# Design review: a nanobody against an Asticcacaulis plasmid stabilization protein

Target sequence: MAEYLFEFTPVARREVIEASRWYASKNPRLGRRFNQQVTDVLADICRSPFRNAEVQSGLRRARLADFPYHLYYRLEDRTLYVAAVLHTRRNPSAWKKRE

Starting nanobody sequence: QVQLVESGGALVQPGGSLRLSCAASGFTVSDALMRWYRQAPGKEREWVAYIHSDGGRTSYEDSVKGRFTISRDDARNTVYLQMNSLKPEDTAVYYCAKTGLDEDGGLKISWGQGTQVTVSS

Backbone model:
Amino acid sequence: MAEYLFEFTPVARREVIEASRWYASKNPRLGRRFNQQVTDVLADICRSPFRNAEVQSGLRRARLADFPYHLYYRLEDRTLYVAAVLHTRRNPSAWKKRE
Amino acid sequence: QVQLVESGGALVQPGGSLRLSCAASGFTVSDALMRWYRQAPGKEREWVAYIHSDGGRTSYEDSVKGRFTISRDDARNTVYLQMNSLKPEDTAVYYCAKTGLDEDGGLKISWGQGTQVTVSS
């Protein structure tokens, strides 16, 4: 079975780290849970990358189960590129500058 | 230090069953995405199953679905792979893996040393 490979863009990587550190500053367990939910979502979308509808051409959005964050990704061949990891209240246009 | 120790691999006839164990230390299995992979001789390592950190959502590679079951025992900090209806093509070294993010936001996979499963008529 072909599972998609994934990569973070540099901006998305920083966003995950910043969110993770923010939660950890409140409670170290929350930081760990955030990280694992990012990992859980990545495993799900790498197995079924088309399950989530496009929010714009070629860009798809997944939601973390217990945190108010969206994970935005693109598909290129057999690779899933995480383009942004943003709090749900963030404006979607903020990630357009990452291309 | 994260450590994963697999056990339970054996020689078994087609149609037989095995239960693999992955004893974990240095972290709590319920805080991690736990996976089983396998690697046949001369082949690349391939994914078999995973169990989500959220208390038990599971997923399986199509060729093992219905035959293999991943589970975990949080009290023993151990992950299991129950393998039923084994076929010769299931012959491989089976690896337990912990998947998570490192402090730089990169994917980190910690591997066990593997346990050999051989299915031979």
């Amino acid at each position: 079975m072909a599972e998609y490979l994934f990569e973070f863009t540099p901006v998305a990587r920083r966003e995950v780290i910043e969110a993770s550190r923010w939660y950890a500053s409140k409670n170290p367990r929350l930081g760990r849970r955030f990280n694992q939910q990012v990992t859980d979502v990545l495993a799900d979308i790498c197995r079924s990358p088309f399950r989530n509808a496009e929010v714009q051409s070629g860009l798809r959005r997944a939601r973390l189960a217990d945190f108010p964050y969206h994970l935005y990704y693109r598909l290129e061949d057999r690779t899933l590129y995480v383009a942004a990891v943003l709090h749900t209240r963030r404006n979607p246009s903020a990630w357009k500058k990452r291309e | 230090q994260v450590q994963l120790v697999e056990s339970g691999g054996a020689l078994v006839q087609p149609g037989g069953s095995l239960r693999l164990s992955c004893a974990a230390s240095g972290f709590t299995v319920s805080d991690a995405l736990m996976r089983w992979y396998r690697q046949a001789p001369g082949k690349e390592r391939e994914w078999v199953a995973y169990i989500h950190s959220d208390g038990g959502r599971t997923s399986y590679e199509d060729s093992v679905k219905g035959r293999f079951t991943i589970s975990r025992d949080d009290a023993r900090n151990t992950v299991y792979l129950q393998m039923n209806s084994l076929k010769p093509e299931d012959t491989a070294v089976y690896y337990c893996a912990k998947t998570g993010l490192d402090e730089d936001g990169g994917l980190k996979i910690s591997w066990g040393q593997g346990t050999q499963v051989t299915v031979s008529s």

The target is a plasmid stabilization system protein from Asticcacaulis, and the binder is a 121-residue VHH domain. All structures and binding outcomes here are computed, not measured. Residues are numbered sequentially along each chain, not by an antibody scheme.

The site centres on a target helix bearing Thr39, Asp40, Ala43, Asp44 and Arg47. The binder's CDR2 forms hydrogen bonds with the two aspartates, its framework meets Arg47, and its CDR1 reaches Thr39 and the loop residue Glu3. CDR3 lies against a largely nonpolar surface that includes the target's helical Val38 and its strand residues Phe6 and Phe8.

## CDR2 and the helix aspartates

The first variant is Ser53→Leu, replacing a CDR2 serine that hydrogen-bonds to target Asp40. It is predicted to yield a looser binder than the starting design, which remains the running best. The variant has no reliable modelled pose, but leucine lacks a hydroxyl, and putting a hydrocarbon in its place beside a carboxylate is probably costly.

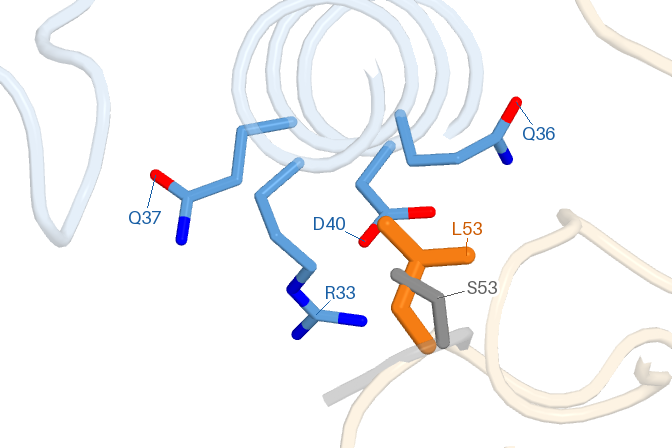
Ser53→Leu is overlaid on the earlier design's pose, with the old side chain gray, the new one orange, and target Arg33, Gln36, Gln37 and Asp40 blue. Dashes in these pictures mark polar contacts in a single prediction; the text counts only contacts that most of the models share.

Binder Tyr50 rests on target Ala43 and hydrogen-bonds to Asp44. Introducing Tyr50→Met decreases predicted affinity, and the substitution is set aside. How this variant would sit is uncertain. Methionine keeps some nonpolar bulk, but it offers neither the flat ring nor the hydroxyl, which likely work together here.

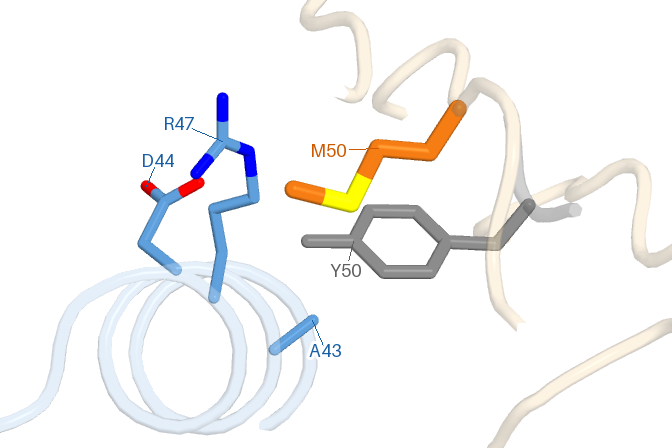
Tyr50→Met is shown with target Ala43, Asp44 and Arg47.

## CDR3 and the surface around target Phe8

Leu101→His alters a CDR3 residue that lies against target Phe8, Asn35 and Val38. Modelled binding goes down, so leucine stays. No dependable pose emerges, though a polar imidazole is plausibly a poor match for this mostly hydrophobic patch.

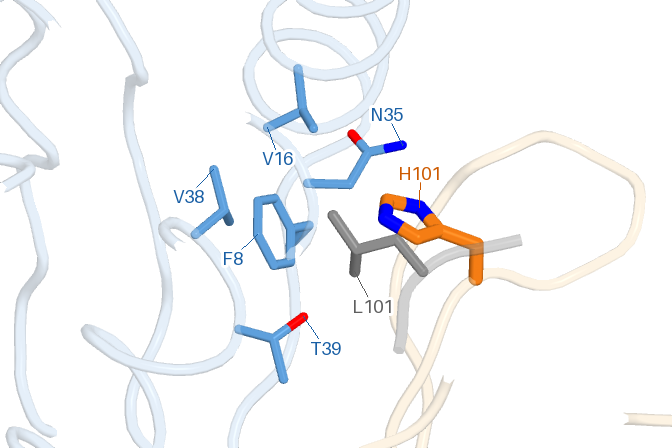
Leu101→His is shown with target Phe8, Val16, Asn35, Val38 and Thr39.

Gly105→Phe adds a ring where the binder only grazes target Phe8, Arg13 and Ile17. The prediction is that this strengthens binding, and the variant becomes the running best. Phe105 settles against target Phe8, Val16, Ile17, Ser20, Asn35 and Val38, while binder Leu101 gains contact with target Leu42. The ring appears to fill a nonpolar space between strand and helices that glycine leaves empty.

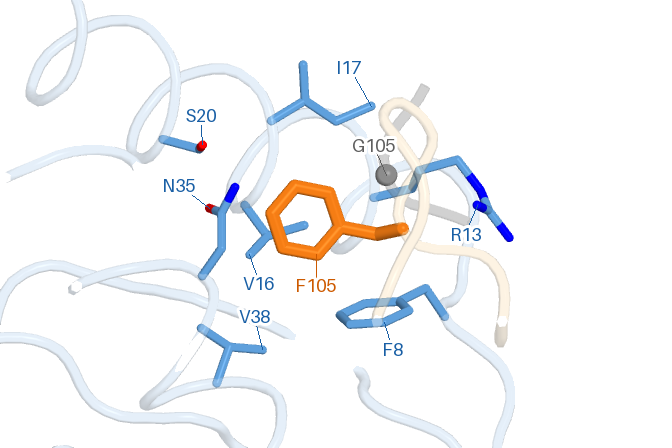
Gly105→Phe is shown with target Phe8, Arg13, Val16, Ile17, Ser20, Asn35 and Val38.

With Phe105 in place, binder Leu101 touches target Phe6, Val38, Thr39 and Leu42. Leu101→Trp yields a far looser binder in the prediction and is not kept. The complex cannot be placed with confidence. One possibility is that the indole is too large for a space that accommodates leucine.

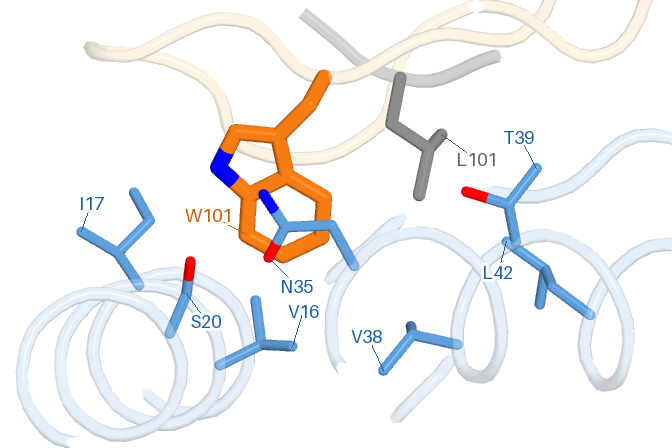
Leu101→Trp is shown with target Val16, Ile17, Ser20, Asn35, Val38, Thr39 and Leu42.

## Packing across the target's helices and strand

Tyr50→Ser shortens the binder residue that covers target Ala43 and hydrogen-bonds to both its backbone and Asp44. The substitution sharply decreases computed affinity, so tyrosine stays. There is no trustworthy pose to inspect, but a hydroxyl alone seems insufficient. Serine probably cannot reach the same partners, and it also gives up the bulk that methionine partly preserves.

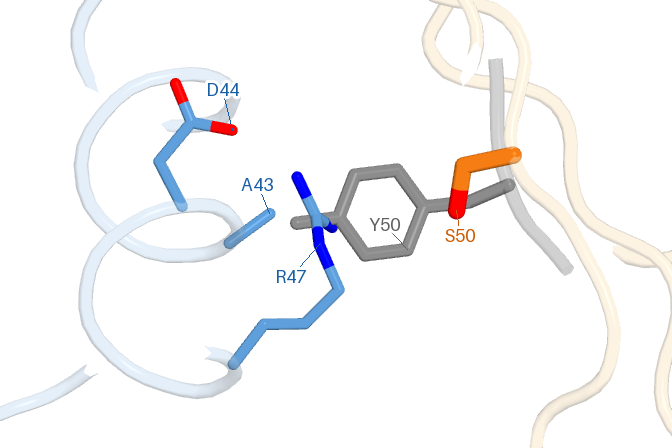
Tyr50→Ser is shown with target Ala43, Asp44 and Arg47.

Phe105→Met puts a flexible chain in place of the binder ring that spans target Phe8, Val16, Ile17, Ser20, Asn35 and Val38. Predicted binding stays about where it is, and the running best keeps phenylalanine. Methionine retains the contacts with Phe8, Val16 and Ile17, which suggests that covering this hydrophobic cluster matters more than being aromatic.

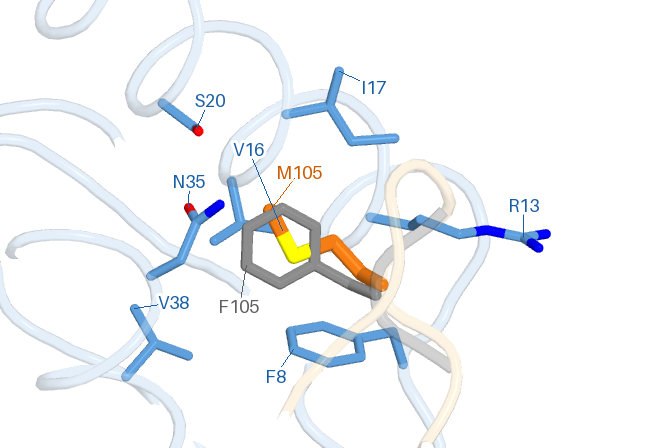
Phe105→Met is shown with target Phe8, Arg13, Val16, Ile17, Ser20, Asn35 and Val38.

In CDR1, Leu33→Gln replaces a side chain that leans on target Thr39. This is expected to weaken binding greatly, and leucine is retained. The variant's pose is unresolved. Since the two side chains are of broadly similar size, the likely problem is a polar amide where the threonine's methyl group favors a nonpolar neighbour.

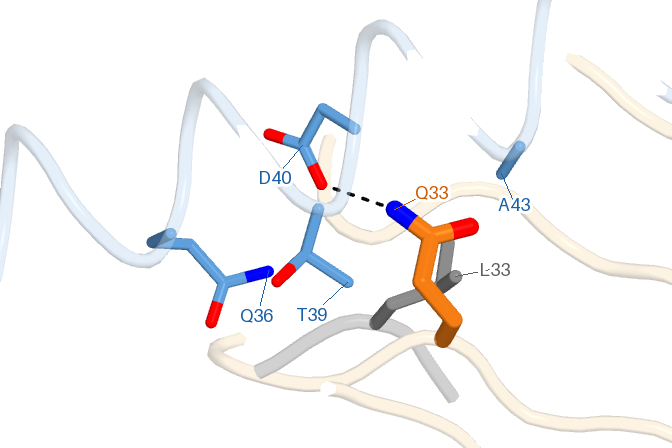
Leu33→Gln is shown with target Gln36, Thr39, Asp40 and Ala43.

Binder Leu107, in CDR3, contacts target Phe6. Leu107→Trp yields a tighter predicted binder, which joins Phe105 with Trp107 as the new running best. The indole keeps Phe6 and extends to target Thr39, Leu42 and Ala43, although binder Leu101 loses its own contact with Phe6. Bridging strand and helix with one broad side chain probably accounts for the gain.

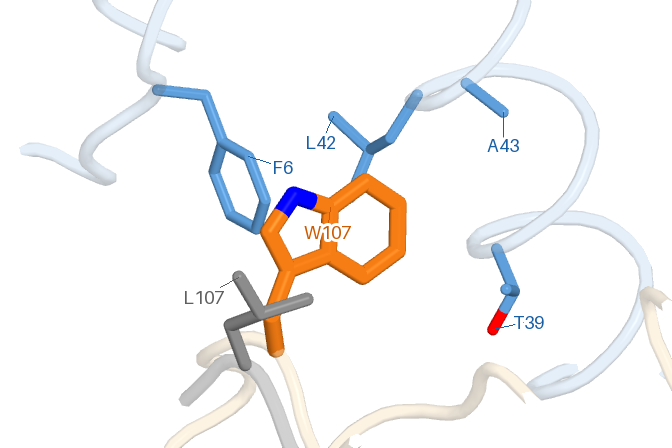
Leu107→Trp is shown with target Phe6, Thr39, Leu42 and Ala43.

The next variant applies Leu33→Gln to this new background, where binder Leu33 still rests on target Thr39. Modelled affinity again falls steeply, and the running best is unchanged. As before, no convincing pose results. Trp107 also touches that threonine, but apparently cannot make up for the leucine.

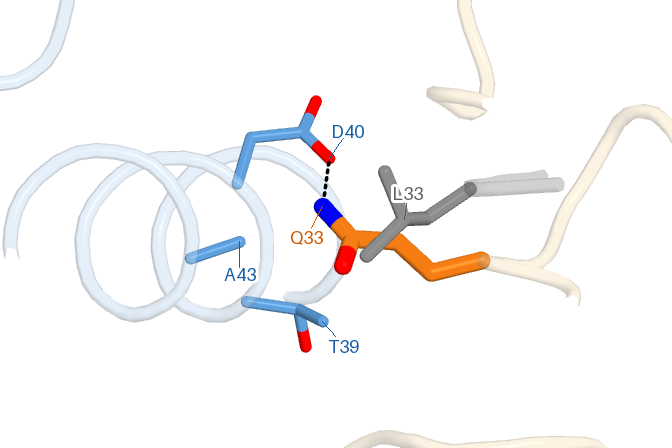
Leu33→Gln is shown with target Thr39, Asp40 and Ala43.

## CDR2 and CDR3 along the central helix

Asp54→Ser removes a CDR2 negative charge that sits near target Asp66. Computed binding stays put, and the substitution is not carried forward. Ser54 avoids the like-charge pairing and forms a backbone hydrogen bond with target Asp40. The repulsion may be mild to begin with, or the aspartate may offer something that offsets it.

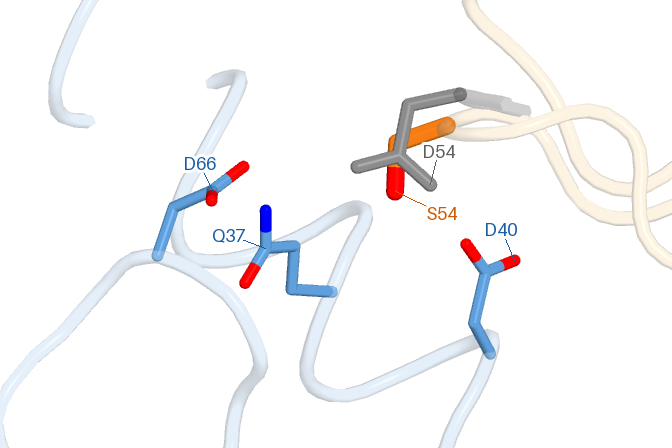
Asp54→Ser is shown with target Gln37, Asp40 and Asp66.

Leu101→Ile moves the branch point of a binder side chain now touching target Val38, Thr39 and Leu42. The expectation is essentially unchanged binding, so leucine remains. Isoleucine holds Thr39 and Leu42, and binder Tyr50 adds packing against target Asp44. Binder Phe105 picks up target Arg13 but loses Ser20, Asn35 and Val38. Set beside histidine and tryptophan, this suggests that position 101 prefers a medium aliphatic residue, with some freedom of shape.

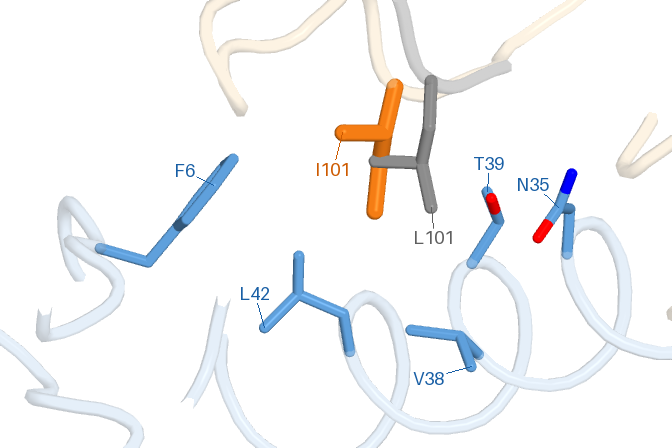
Leu101→Ile is shown with target Phe6, Asn35, Val38, Thr39 and Leu42.

Binder Ser59, in CDR2, has no consistent contact with the target. Introducing Ser59→Trp decreases predicted affinity, and serine stays. The indole lies on target Arg47, and elsewhere the binder gains hydrogen bonds from Asp31 to target Gln36 and from Glu46 to the backbone of target Met1, while its Leu33 reaches target Ala43. However, binder Tyr50 loses its bond to the target's Asp44 backbone, and Leu101 and Phe105 come away from target Thr39 and Val38, respectively. The bulky ring may shift the binder, trading central contacts for less useful ones.

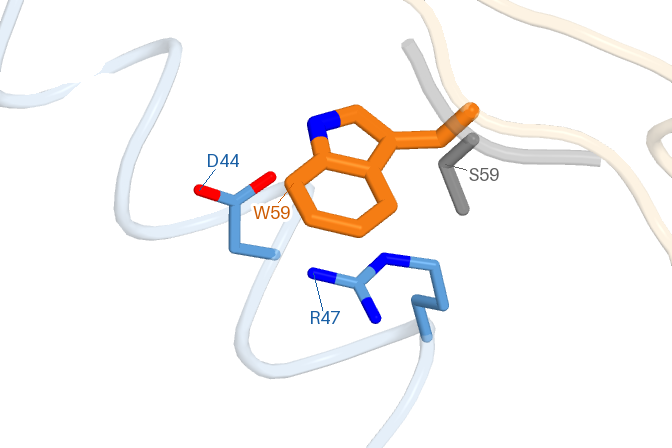
Ser59→Trp is shown with target Asp44 and Arg47.

Gly100→Glu adds an acidic side chain at a CDR3 position that only brushes target Thr39. Modelled binding goes up, and Glu100 enters the running best. The glutamate itself still makes only glancing contact with Thr39, so its own contacts do not explain the result. Nearby, binder Leu101 moves from target Val38 and Thr39 to Phe6 and Phe8, and binder Phe105 exchanges target Ser20 for Arg13. Replacing a flexible glycine may act indirectly, through the shape of the loop.

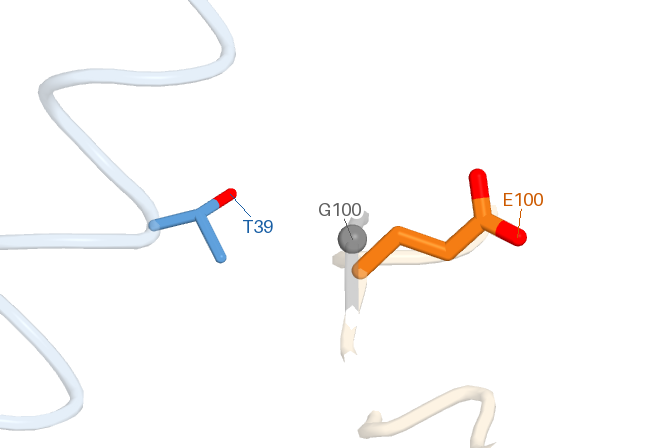
Gly100→Glu is shown with target Thr39.

## CDR3 between target Phe6 and Ala43

Trp107→Ser removes the binder ring that covers target Phe6, Thr39, Leu42 and Ala43. It yields a much looser binder by prediction and is dropped. Serine touches only Phe6. Binder Leu101 slips from target Phe8 back to Val38 and Thr39, binder Phe105 returns from target Arg13 to Ser20, and binder Ser53 loses its backbone hydrogen bond with target Asp40. Uncovering the helix probably costs packing and also unsettles neighbouring contacts.

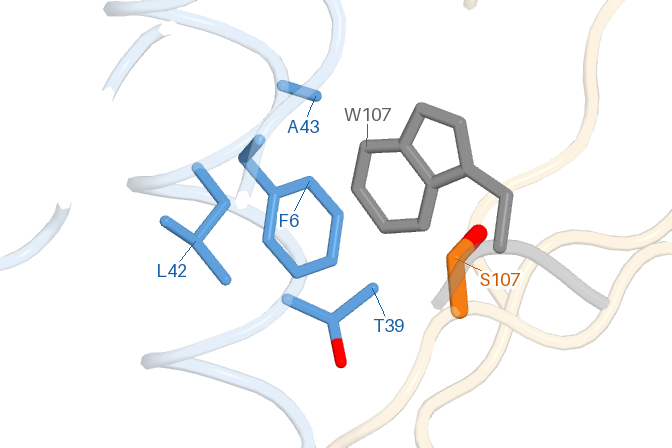
Trp107→Ser is shown with target Phe6, Thr39, Leu42 and Ala43.

Trp107→Ile replaces the same bridging ring with a branched hydrocarbon. This decreases computed affinity, so tryptophan stays. Isoleucine also reaches only target Phe6, and a new salt bridge between binder Asp31 and target Arg29 does not compensate. Leucine, serine and isoleucine all miss the helix, which suggests that this position needs reach as well as hydrophobicity.

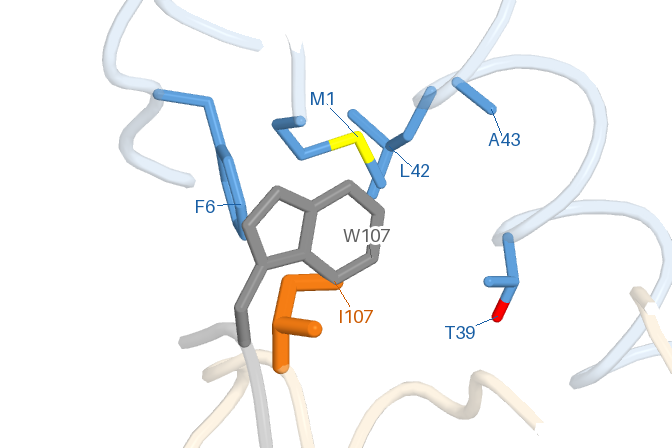
Trp107→Ile is shown with target Met1, Phe6, Thr39, Leu42 and Ala43.

## The flanks of the site at target Arg47, Ile17 and Glu3

Ser59→Asp places a negative charge where the binder now just skims target Arg47. Predicted binding holds about level, and serine is kept. Asp59 forms a salt bridge with Arg47, and binder Leu33 gains contact with target Ala43. The ion pair may add little because it competes with water, and because binder Asp62 is already available to pair with that arginine.

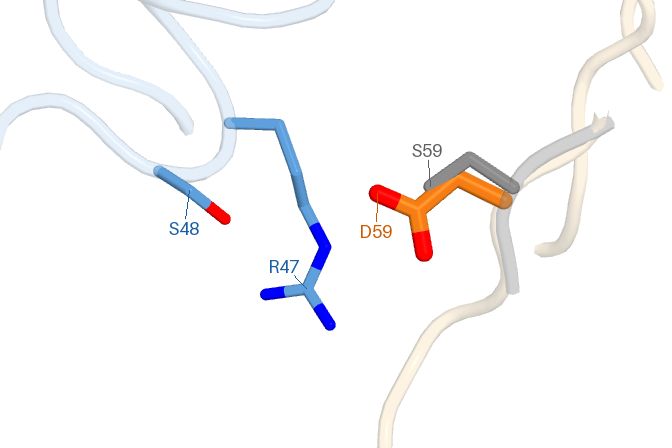
Ser59→Asp is shown with target Arg47 and Ser48.

Phe105→Gly restores the starting residue at a binder position now packed against target Phe8, Arg13, Val16 and Ile17. The prediction is that this weakens binding severely, and phenylalanine remains. Glycine keeps no lasting contact with the target. Together with the methionine variant, this points to a need for a sizeable hydrophobic side chain, even with Trp107 and Glu100 present.

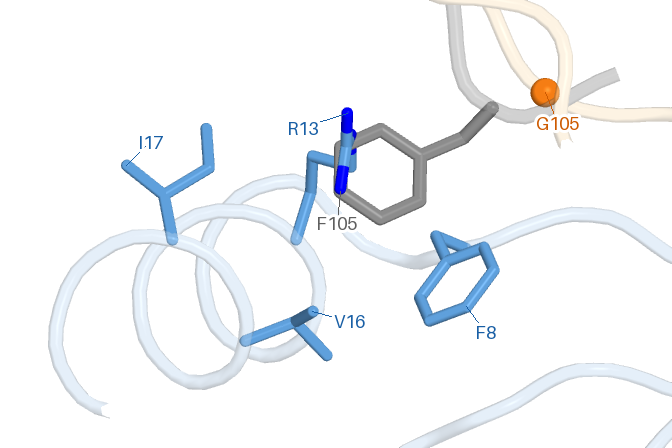
Phe105→Gly is shown with target Phe8, Arg13, Val16 and Ile17.

Binder Arg35, in CDR1, forms a salt bridge with target Glu3. Arg35→Leu yields a looser modelled binder and is not adopted. Leucine loses the bridge and makes only faint contact with target Arg47. Binder Tyr37 gains hydrogen bonds to target Glu3 and Arg47, and binder Leu33 reaches target Ala43. Meanwhile, the backbone hydrogen bonds linking binder Tyr50 to target Asp44 and binder Ser53 to target Asp40 disappear, and binder Leu101 leaves target Phe8. The charge pair may help hold the wider interface in register.

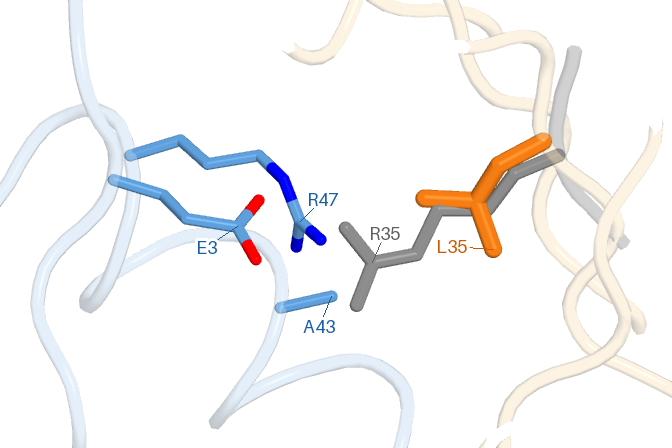
Arg35→Leu is shown with target Glu3, Ala43 and Arg47.

## The whole interface

The best design in the series carries Gly100→Glu, Gly105→Phe and Leu107→Trp, all in CDR3. It is predicted to bind far better than the starting nanobody, and its interface is modelled with confidence.

Final sequence: QVQLVESGGALVQPGGSLRLSCAASGFTVSDALMRWYRQAPGKEREWVAYIHSDGGRTSYEDSVKGRFTISRDDARNTVYLQMNSLKPEDTAVYYCAKTELDEDFGWKISWGQGTQVTVSS

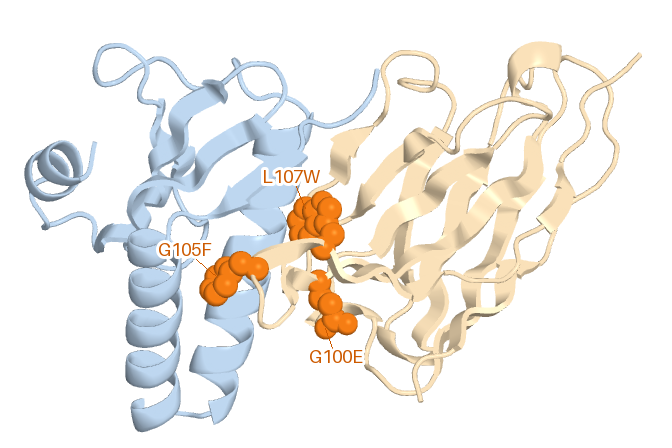
The final complex shows the target in pale blue and the binder in pale orange, with the side chains from Gly100→Glu, Gly105→Phe and Leu107→Trp as orange spheres.

The predictions favor a binder whose CDR3 covers the target's nonpolar surface with side chains of the appropriate size. Position 105 does well with phenylalanine or methionine against target Phe8, Val16 and Ile17. Position 107 does best with tryptophan, spanning from target Phe6 to Thr39, Leu42 and Ala43, and position 101 suits leucine or isoleucine. Glutamate is preferred to glycine at 100, though whether its charge matters is unresolved.

Along the central helix, the predictions favor keeping binder Leu33 on target Thr39, Tyr50 on target Ala43 and Asp44, and Ser53 bonded to target Asp40, with binder Arg35 paired to target Glu3 alongside. Removing the binder's charge at 54 or adding one at 59 makes little computed difference. The changes to avoid are shrinking 107, emptying 105, putting histidine or tryptophan at 101, making 33 polar, crowding 59 with a large ring, and giving up the tyrosine at 50 or the polar contacts at 35 and 53.